# Reading a nanobody's interface with a cytidylyltransferase

The target is 2-C-methyl-D-erythritol 4-phosphate cytidylyltransferase from Bacteroidota, an enzyme of isoprenoid precursor synthesis. The site comprises a helix, the loop after it and the edge of a strand, plus a separate loop nearby. Every structure and outcome here is predicted, and none comes from a measurement.

Target sequence: MSSRSKIAIIVAGGSGQRMGSTVPKQFLELAGKPVLYHTIAAFLAAYEDMHIILVLPEAHKASVATVLTAFDRPPSITLVDGGETRFHSVLNGLKLIKQDAVIFVHDGVRPLVSPALIRTCYEQALAKGSAIPAIALKDSIREVDDEGNMAADRTRFRIIQTPQTFLSEILLPAFDQPYDPLFTDEATVVERFGEEVNLVEGEEQNIKITKPQDLVIAAAFLHQGL

Starting binder, a 119-residue nanobody: EVQLLESGGGEVQPGGSLRLSCAASGFTDDDGSMSWYRQAPGKQREWVSSINYDGNAKYAESVKGRFTISRDNAKNTLYLQMSSLRAEDTAVYYCARNRFDGNTAYLVWGQGTLVTVKP

Predicted starting complex, target first:
């Protein structure tokens, strides 16, 4: 019986300041539809029974209509207020979860996540407790401080993506911990709680939209990724 | 209780025009976006056009330049002016409006009005 609820917490709390736009970046258009539409559509394409919890500032709730109307078959979306930090925003979404679930925590501005990656994350979370997409570094890196710099072995590092996916019995207790500025993502919270985090191979196209040119790049991937 | 009631459907010749209306009642929020969808026989429902409370409109590529969506916020009424109608526009046209109910966002639907473009 594979009866666990599938719940995606989509974090869309950014103000858009890094984009230099008055429109929040998750509502900017990509191929004629909001960025957030593409993000949510990927989860629904992976599993039709996916529950969507969207975490966003109160001021942006009215804009969700543009996302709903972009679907031919609009989903129901649960809305939750954002918090001061990513940790607080995710916690606000987690408070709604009372059942055994597989929980995906995903950046609302990663619209190119594939349904295949989402399914891989689900299956690994069931098997191992967690699934964290990660990709190799392609460029040489340097370790830098106030005194200078030195080469670092890039093969010992990975770039972390979302959806960061966990069994509810792992993720929920971990978020009962007090906030710490060192918590940069869900994996850091879970690891601090003493649980192992498990990586999966991520995808190069699963980029985060943070700058205007990222929309151009994302559009190219959509055309290509077919 | 919330309700959407469409009207204005009928038969037209190719190249003809129709104006659809949708009366909304029972909604307590005043900032809902409204939309038209359509469903041809044997096909899935598809989006046609949307308009937000401020009057900003969007259109499906298949209807751009032929259809005009508008709303009268004082009357809580949505309109779709259809011109240059083609046989492929034959469908039941549905009005939809977003609703927030507790913490859930979803669309509320009308009963539909039939538009038939004769060959």
């Amino acid at each position: 019986m594979s009866s666990r609820s599938k719940i995606a917490i989509i974090v869309a709390g950014g103000s858009g300041q890094r984009m230099g736009s008055t429109v929040p970046k998750q509502f900017l258009e990509l191929a004629g539809k909001p960025v957030l539409y593409h993000t949510i559509a990927a989860f629904l394409a992976a599993y039709e029974d996916m529950h969507i919890i969207l975490v966003l500032p109160e001021a942006h709730k009215a804009s969700v209509a543009t996302v709903l109307t972009a679907f031919d078959r609009p989903p129901s979306i649960t809305l939750v207020d954002g918090g001061e930090t990513r940790f607080h925003s995710v916690l606000n979404g987690l408070k709604l979860i009372k059942q055994d679930a597989v929980i995906f925590v995903h950046d609302g501005v990663r619209p190119l996540v594939s349904p295949a990656l989402i399914r891989t994350c689900y299956e690994q979370a069931l098997a191992k407790g967690s699934a964290i997409p990660a990709i190799a570094l392609k460029d040489s890196i340097r370790e830098v401080d106030d005194e200078g710099n030195m080469a670092a072995d890039r093969t010992r590092f990975r770039i972390i993506q979302t959806p960061q996916t966990f069994l509810s019995e792992i993720l929920l207790p971990a978020f009962d911990q007090p906030y710490d500025p060192l918590f940069t993502d869900e994996a850091t919270v879970v690891e601090r709680f003493g649980e192992e985090v498990n990586l999966v191979e991520g995808e190069e196209q699963n980029i985060k939209i943070t700058k205007p040119q990222d929309l151009v790049i994302a559009a190219a991937f959509l055309h290509q990724g077919l | 209780e919330v309700q959407l009631l469409e009207s204005g459907g009928g038969e037209v010749q190719p190249g003809g025009s129709l104006r659809l209306s949708c009366a909304a009642s029972g909604f307590t929020d005043d900032d809902g976006s409204m939309s038209w969808y359509r469903q041809a026989p044997g096909k899935q429902r598809e989006w046609v056009s949307s308009i937000n409370y401020d009057g900003n409109a969007k259109y499906a590529e298949s209807v751009k330049g032929r259809f005009t969506i508008s709303r009268d916020n004082a009357k809580n009424t949505l309109y779709l002016q259809m011109s240059s109608l083609r046989a492929e526009d034959t469908a039941v046209y549905y009005c939809a409006r977003n609703r927030f109910d507790g913490n859930t966002a979803y669309l509320v639907w009308g009963q539909g009005t039939l538009v038939t473009v004769k060959p």

Numbering runs sequentially along each chain and follows no antibody scheme. Each step edits the working design, meaning the best variant so far.

At the start, the binder's CDR3 loop pairs its backbone with target Ile77 and Leu79 and rests side chains against the helix. Binder framework residues meet the target loop from Phe71 to Pro74, while Lys58 in CDR2 reaches target Glu29.

## Facing the helix

Step 1 tries N98Y, and predicted binding to the target gets far worse. Binder Asn98, in CDR3, rests against target Ala65. The tyrosine variant cannot be placed reliably on the target, so its contacts are unknown. A large, rigid ring may not fit so close to the helix. The working design keeps Asn98.

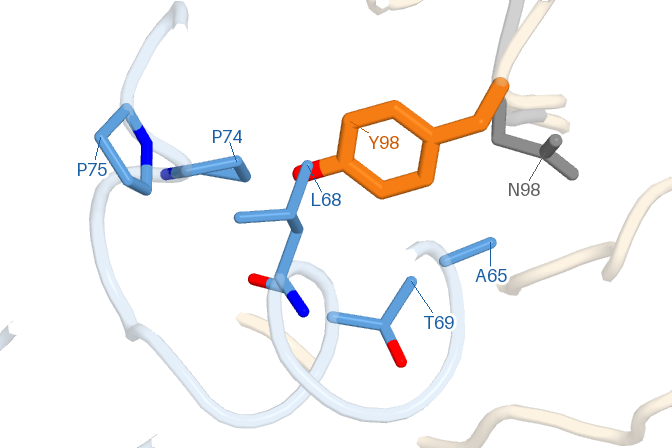
N98Y beside target Ala65, Leu68, Thr69 and Pro74, with the old side chain gray, the new one orange and target residues blue. In every panel, a dashed line is a polar contact in that particular model; the discussion ignores those that don't recur across predictions.

In step 2, the D31I variant is predicted to lose a great deal of affinity. Binder Asp31, in CDR1, only grazes target Ala62, and the variant again has no dependable bound structure. So faint a contact does not explain the loss, though the aspartate might help shape its own loop. Asp31 stays.

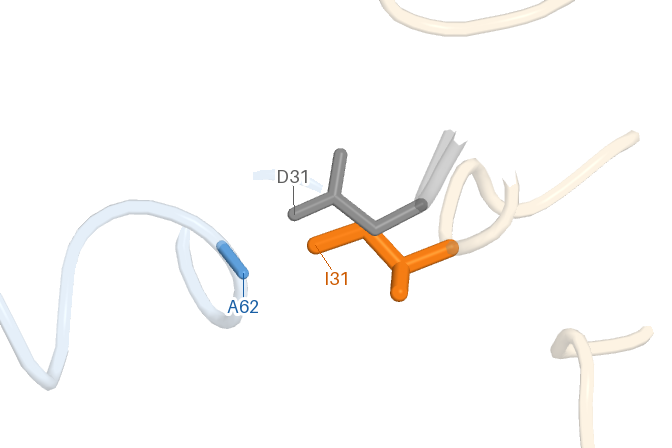
D31I beside target Ala62.

Once N98M is made in step 3, the binder is expected to grip the target more tightly than the working design does. Where Asn98 meets only target Ala65, Met98 lies against Ala62, Val64, Ala65 and Leu68, and binder Phe100 gains contact with target Lys61. Methionine is nonpolar, unbranched and flexible, so it probably follows this hydrophobic face better than polar asparagine or bulky tyrosine. N98M is carried forward.

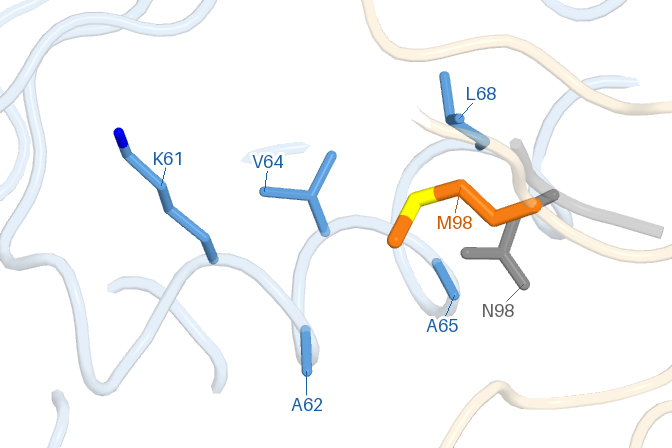
N98M with target Lys61, Ala62, Val64, Ala65 and Leu68.

## The strand edge and the Glu29 loop

Where F100I+N103S is made, in step 4, the binder's computed affinity climbs. Both edits lie in CDR3. Ile100 keeps the phenylalanine's hydrophobic contact with target Leu79 but gives up Lys61. Ser103 makes the same backbone hydrogen bond to Leu79 as Asn103. Smaller side chains may let the loop settle more easily, but no new contact explains the gain, and neither edit can be credited alone. Both join the working design.

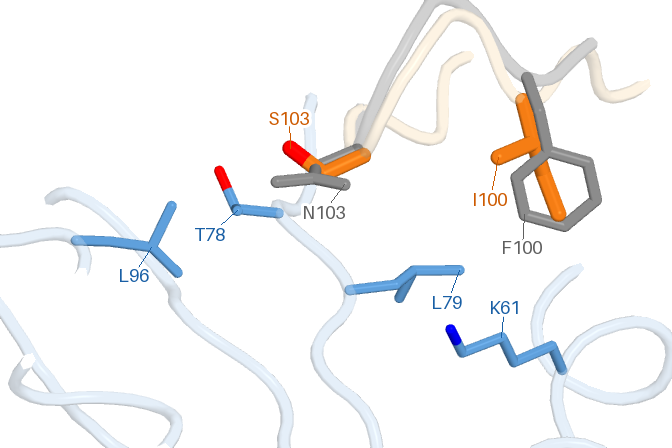
F100I+N103S with target Lys61, Thr78, Leu79 and Leu96.

When it comes to K58H, step 5, predicted binding stays about where it is. The salt bridge from binder Lys58 to target Glu29 becomes a hydrogen bond from His58. Histidine is usually uncharged at neutral pH, which suggests that a polar partner can serve Glu29 without a full charge. The working design keeps Lys58.

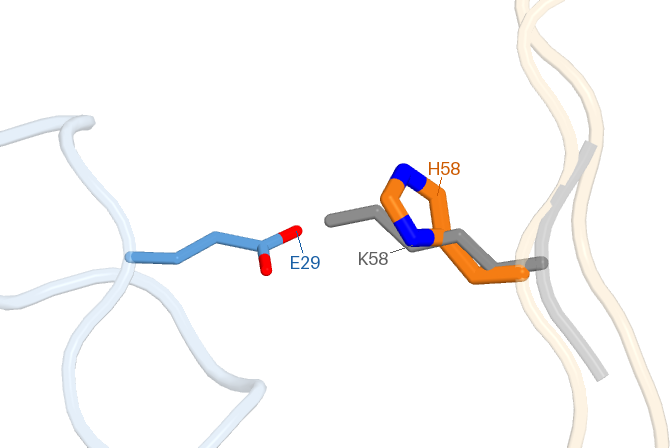
K58H opposite target Glu29.

The S35L+K58R variant of step 6 loses much of its modelled affinity. Beforehand, binder Ser35 in CDR1 sits against target Thr69 and Lys58 pairs with Glu29; afterwards, no trustworthy placement emerges. Arginine preserves the positive charge, whereas leucine adds bulk where a small residue already reaches the target. Crowding at 35 is therefore plausible, but the two effects cannot be separated. Neither edit is kept.

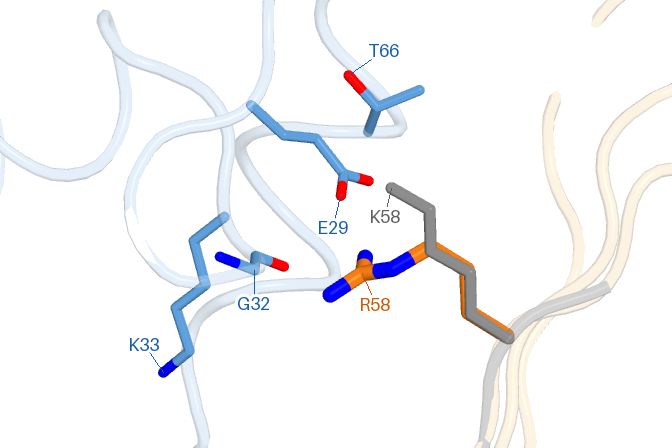
K58R, with the variant laid onto the earlier design's pose, near target Glu29, Gly32, Lys33 and Thr66.

Once S103K is made in step 7, the binder is predicted to hold on about as tightly as the working design. Lys103 retains serine's backbone hydrogen bond to target Leu79 and adds contact with target Leu96, to no evident benefit. Asparagine, serine and lysine all support this bond, as makes sense for a link between main-chain atoms. Ser103 remains.

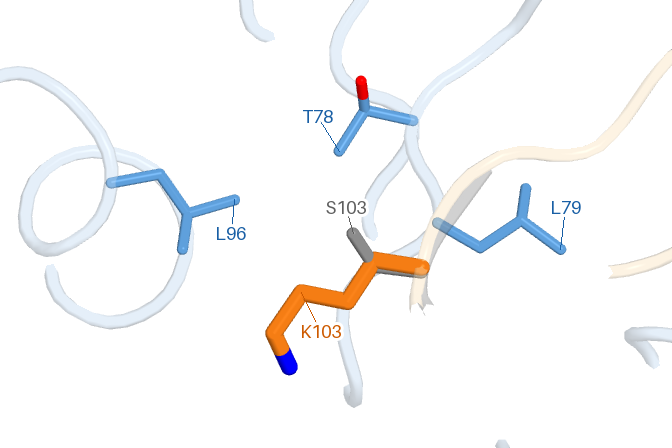
S103K with target Thr78, Leu79 and Leu96.

Where Y106W is made, in step 8, predicted affinity slips. Tyrosine and tryptophan at this CDR3 position both lean on target Ser76, so the contacts do not explain the difference. The larger ring finds no new partner and may be harder to accommodate. Tyr106 is retained.

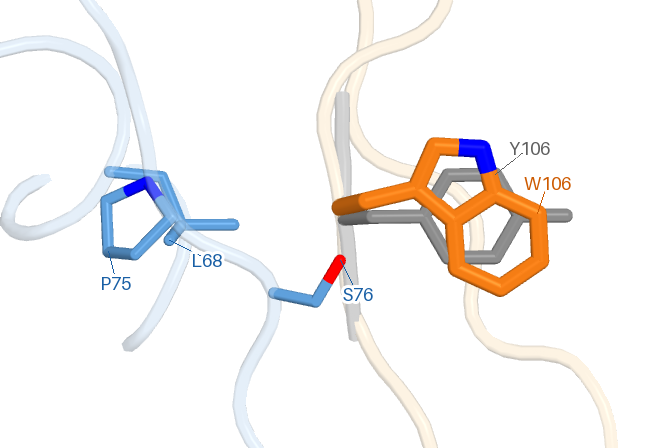
Y106W with target Leu68, Pro75 and Ser76.

## CDR1 and the surroundings of the helix

With S33D, step 9, computed binding gets better. Binder Ser33, in CDR1, only brushes target Ala65 and Thr66, while Asp33 settles against Ala65. No salt bridge appears, so the gain may come from the slightly longer side chain closing a gap, although charge could also play a part. S33D enters the working design.

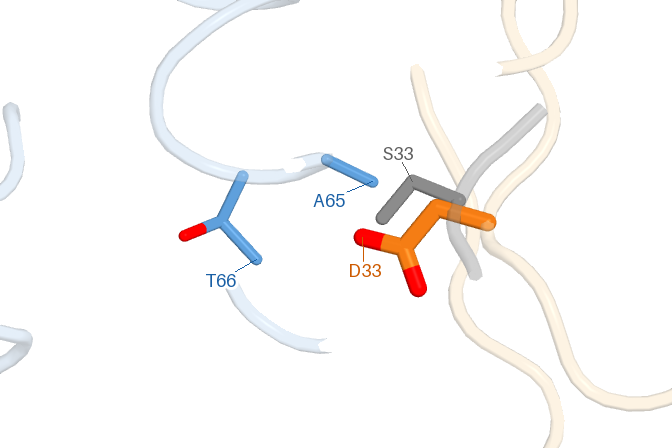
S33D beside target Ala65 and Thr66.

In step 10, the D33K+L107F variant suffers a large loss of predicted affinity. Lys33 still meets target Ala65 and adds a hydrogen bond to Thr66. In CDR3, Phe107 covers target Leu68, Thr69 and Pro74, just as leucine does. Elsewhere, binder Gln44 gains a hydrogen bond to target Arg73 and binder Trp47 reaches Thr69, but binder Met98 loses target Ala62.

Added contacts thus need not mean a better design. The charge reversal, the bulkier ring or both may shift how the binder sits on the helix. Asp33 and Leu107 stay.

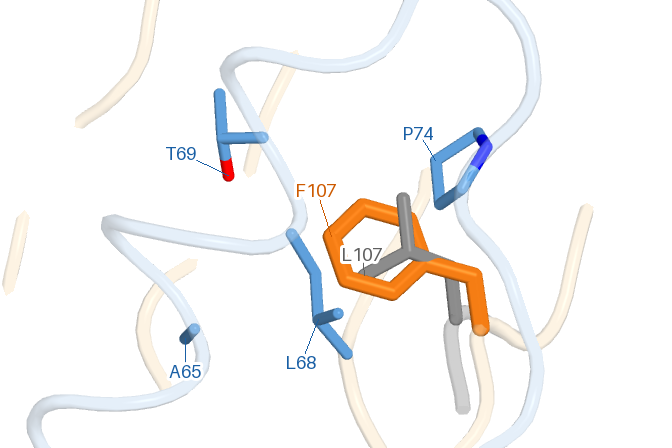
L107F with target Ala65, Leu68, Thr69 and Pro74.

Once D29M is made in step 11, the binder is expected to grip far more loosely than the working design. Neither aspartate nor methionine at this CDR1 position makes lasting contact with the target, so the interface offers no explanation. An effect on loop shape or overall charge is possible. Asp29 is kept.

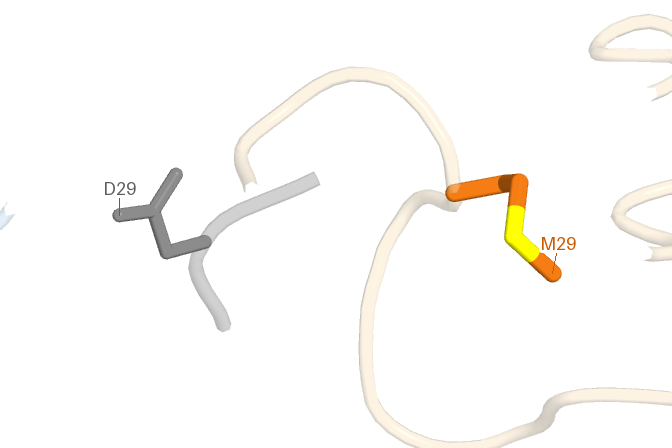
D29M, with the old binder laid onto the new pose and no target residue near enough to draw.

Where S50H is made, in step 12, modelled affinity falls. Binder Ser50, in CDR2, hardly reaches target Thr69, whereas His50 lies against it. The space may be too tight for a ring, or partly burying histidine's polar atoms may cost more than the contact returns. The working design keeps Ser50.

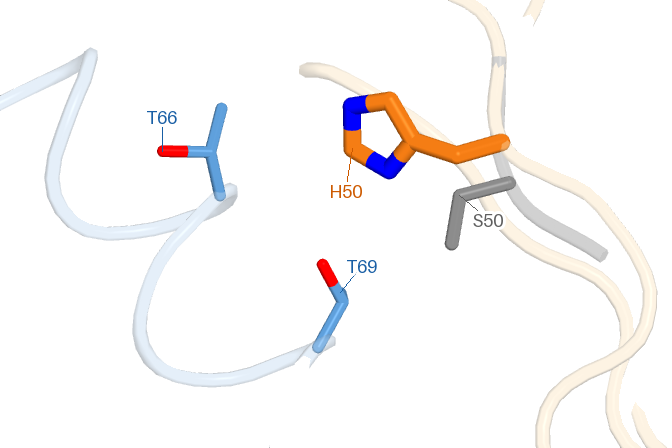
S50H beside target Thr66 and Thr69.

## CDR3 across strand and helix

When it comes to D29N+T104Y, step 13, predicted binding gets worse. Binder position 29 still has no stable target partner. In CDR3, Thr104 skims target Ser76, Ile77 and Thr78, and Tyr104 skims only Ile77 and Thr78. Farther away, target Asp72 loses both its packing with binder Tyr37 and its hydrogen bond to the backbone of binder Trp47. That disturbance of the framework contacts may account for the decline, but either edit could cause it. Both are dropped.

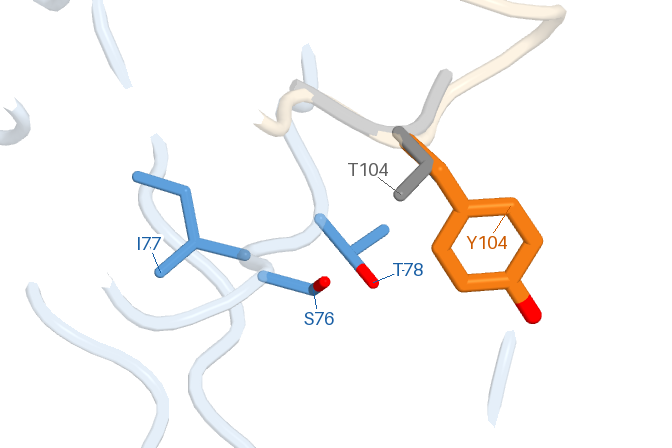
T104Y with target Ser76, Ile77 and Thr78.

The M98I variant of step 14 is computed to lose affinity heavily. Ile98 keeps methionine's contacts with target Val64, Ala65 and Leu68 but misses Ala62. Isoleucine is also hydrophobic, yet it is shorter and branches next to the backbone. Together with the asparagine and tyrosine results, this suggests that reach and flexibility matter here as well as nonpolar character. Met98 stays.

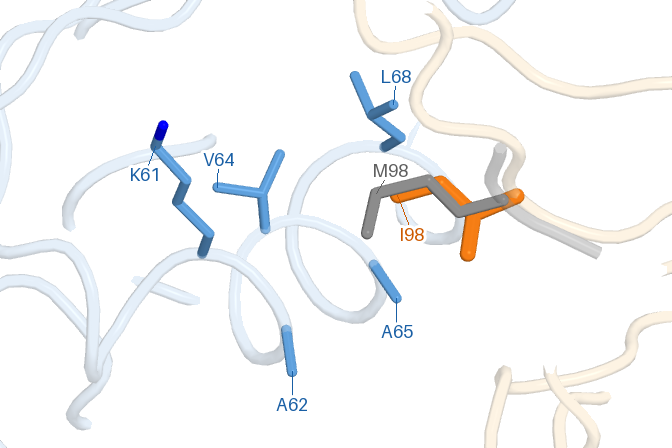
M98I with target Lys61, Ala62, Val64, Ala65 and Leu68.

Once K58I+T104E is made in step 15, the binder's predicted grip is far looser than the working design's. Glu104 replaces threonine's faint contacts with hydrogen bonds to target Ser76 and Thr78, and it also lies against Thr78. Ile58, however, cannot form lysine's salt bridge and scarcely meets target Glu29. Since histidine is tolerated at 58, leaving Glu29 without a polar partner is a reasonable suspect, though Glu104 may carry its own cost. Neither edit is adopted.

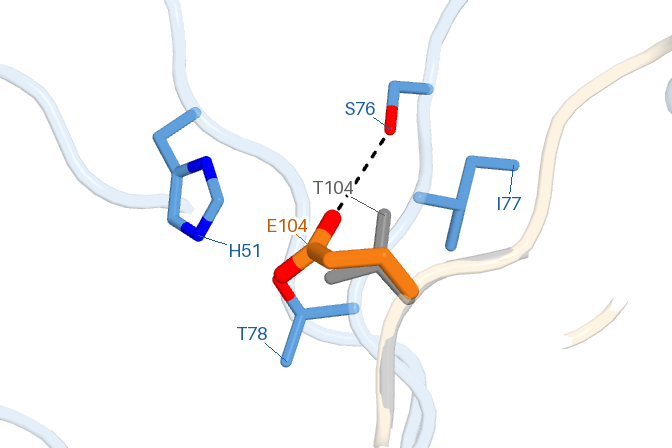
T104E with target His51, Ser76, Ile77 and Thr78.

## The whole interface

The best design in the series is the one from step 9. It carries S33D+N98M+F100I+N103S and is predicted to bind far better than the start.

Its sequence: EVQLLESGGGEVQPGGSLRLSCAASGFTDDDGDMSWYRQAPGKQREWVSSINYDGNAKYAESVKGRFTISRDNAKNTLYLQMSSLRAEDTAVYYCARMRIDGSTAYLVWGQGTLVTVKP

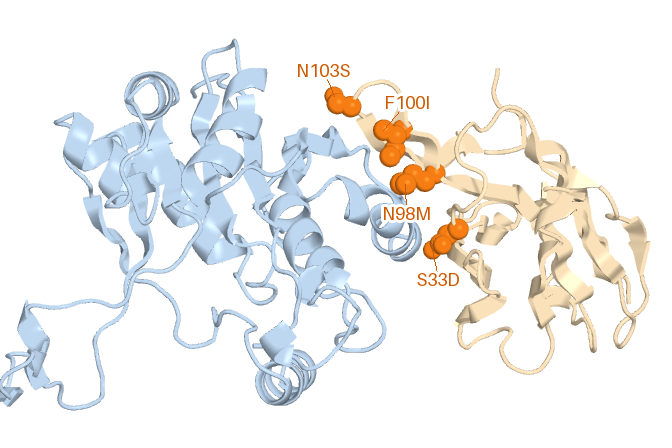
The whole final complex, with the target pale blue, the binder pale orange and the side chains that differ from the start as orange spheres.

Against the target helix, the predictions favor a long, flexible, nonpolar side chain at binder position 98, where methionine spans target Ala62 to Leu68. They prefer aspartate to serine at 33, beside target Ala65. Binder Leu107 links the helix to target Pro74.

Along the strand, binder positions 103 and 105 pair their backbones with target Leu79 and Ile77, and the side chain at 103 has some freedom. Nonpolar Ile100 covers Leu79 and is favored jointly with Ser103, while tyrosine is preferred to tryptophan at 106. At the target's loops, binder Tyr37, Trp47 and Trp109 hold Phe71, Asp72 and Pro74, though no step varies them. Target Glu29 appears to want a positive or hydrogen-bonding partner at binder position 58.

The predictions disfavor tyrosine or isoleucine at 98, histidine in place of the small Ser50, and hydrophobic replacements for Asp29 and Asp31, despite those residues' minimal contact with the target. Leu35, Lys33, Phe107, Arg58, Ile58 and the replacements for Thr104 fare poorly only within pairs, so their individual effects remain open. An added contact is worth judging alongside whatever it displaces elsewhere in the interface.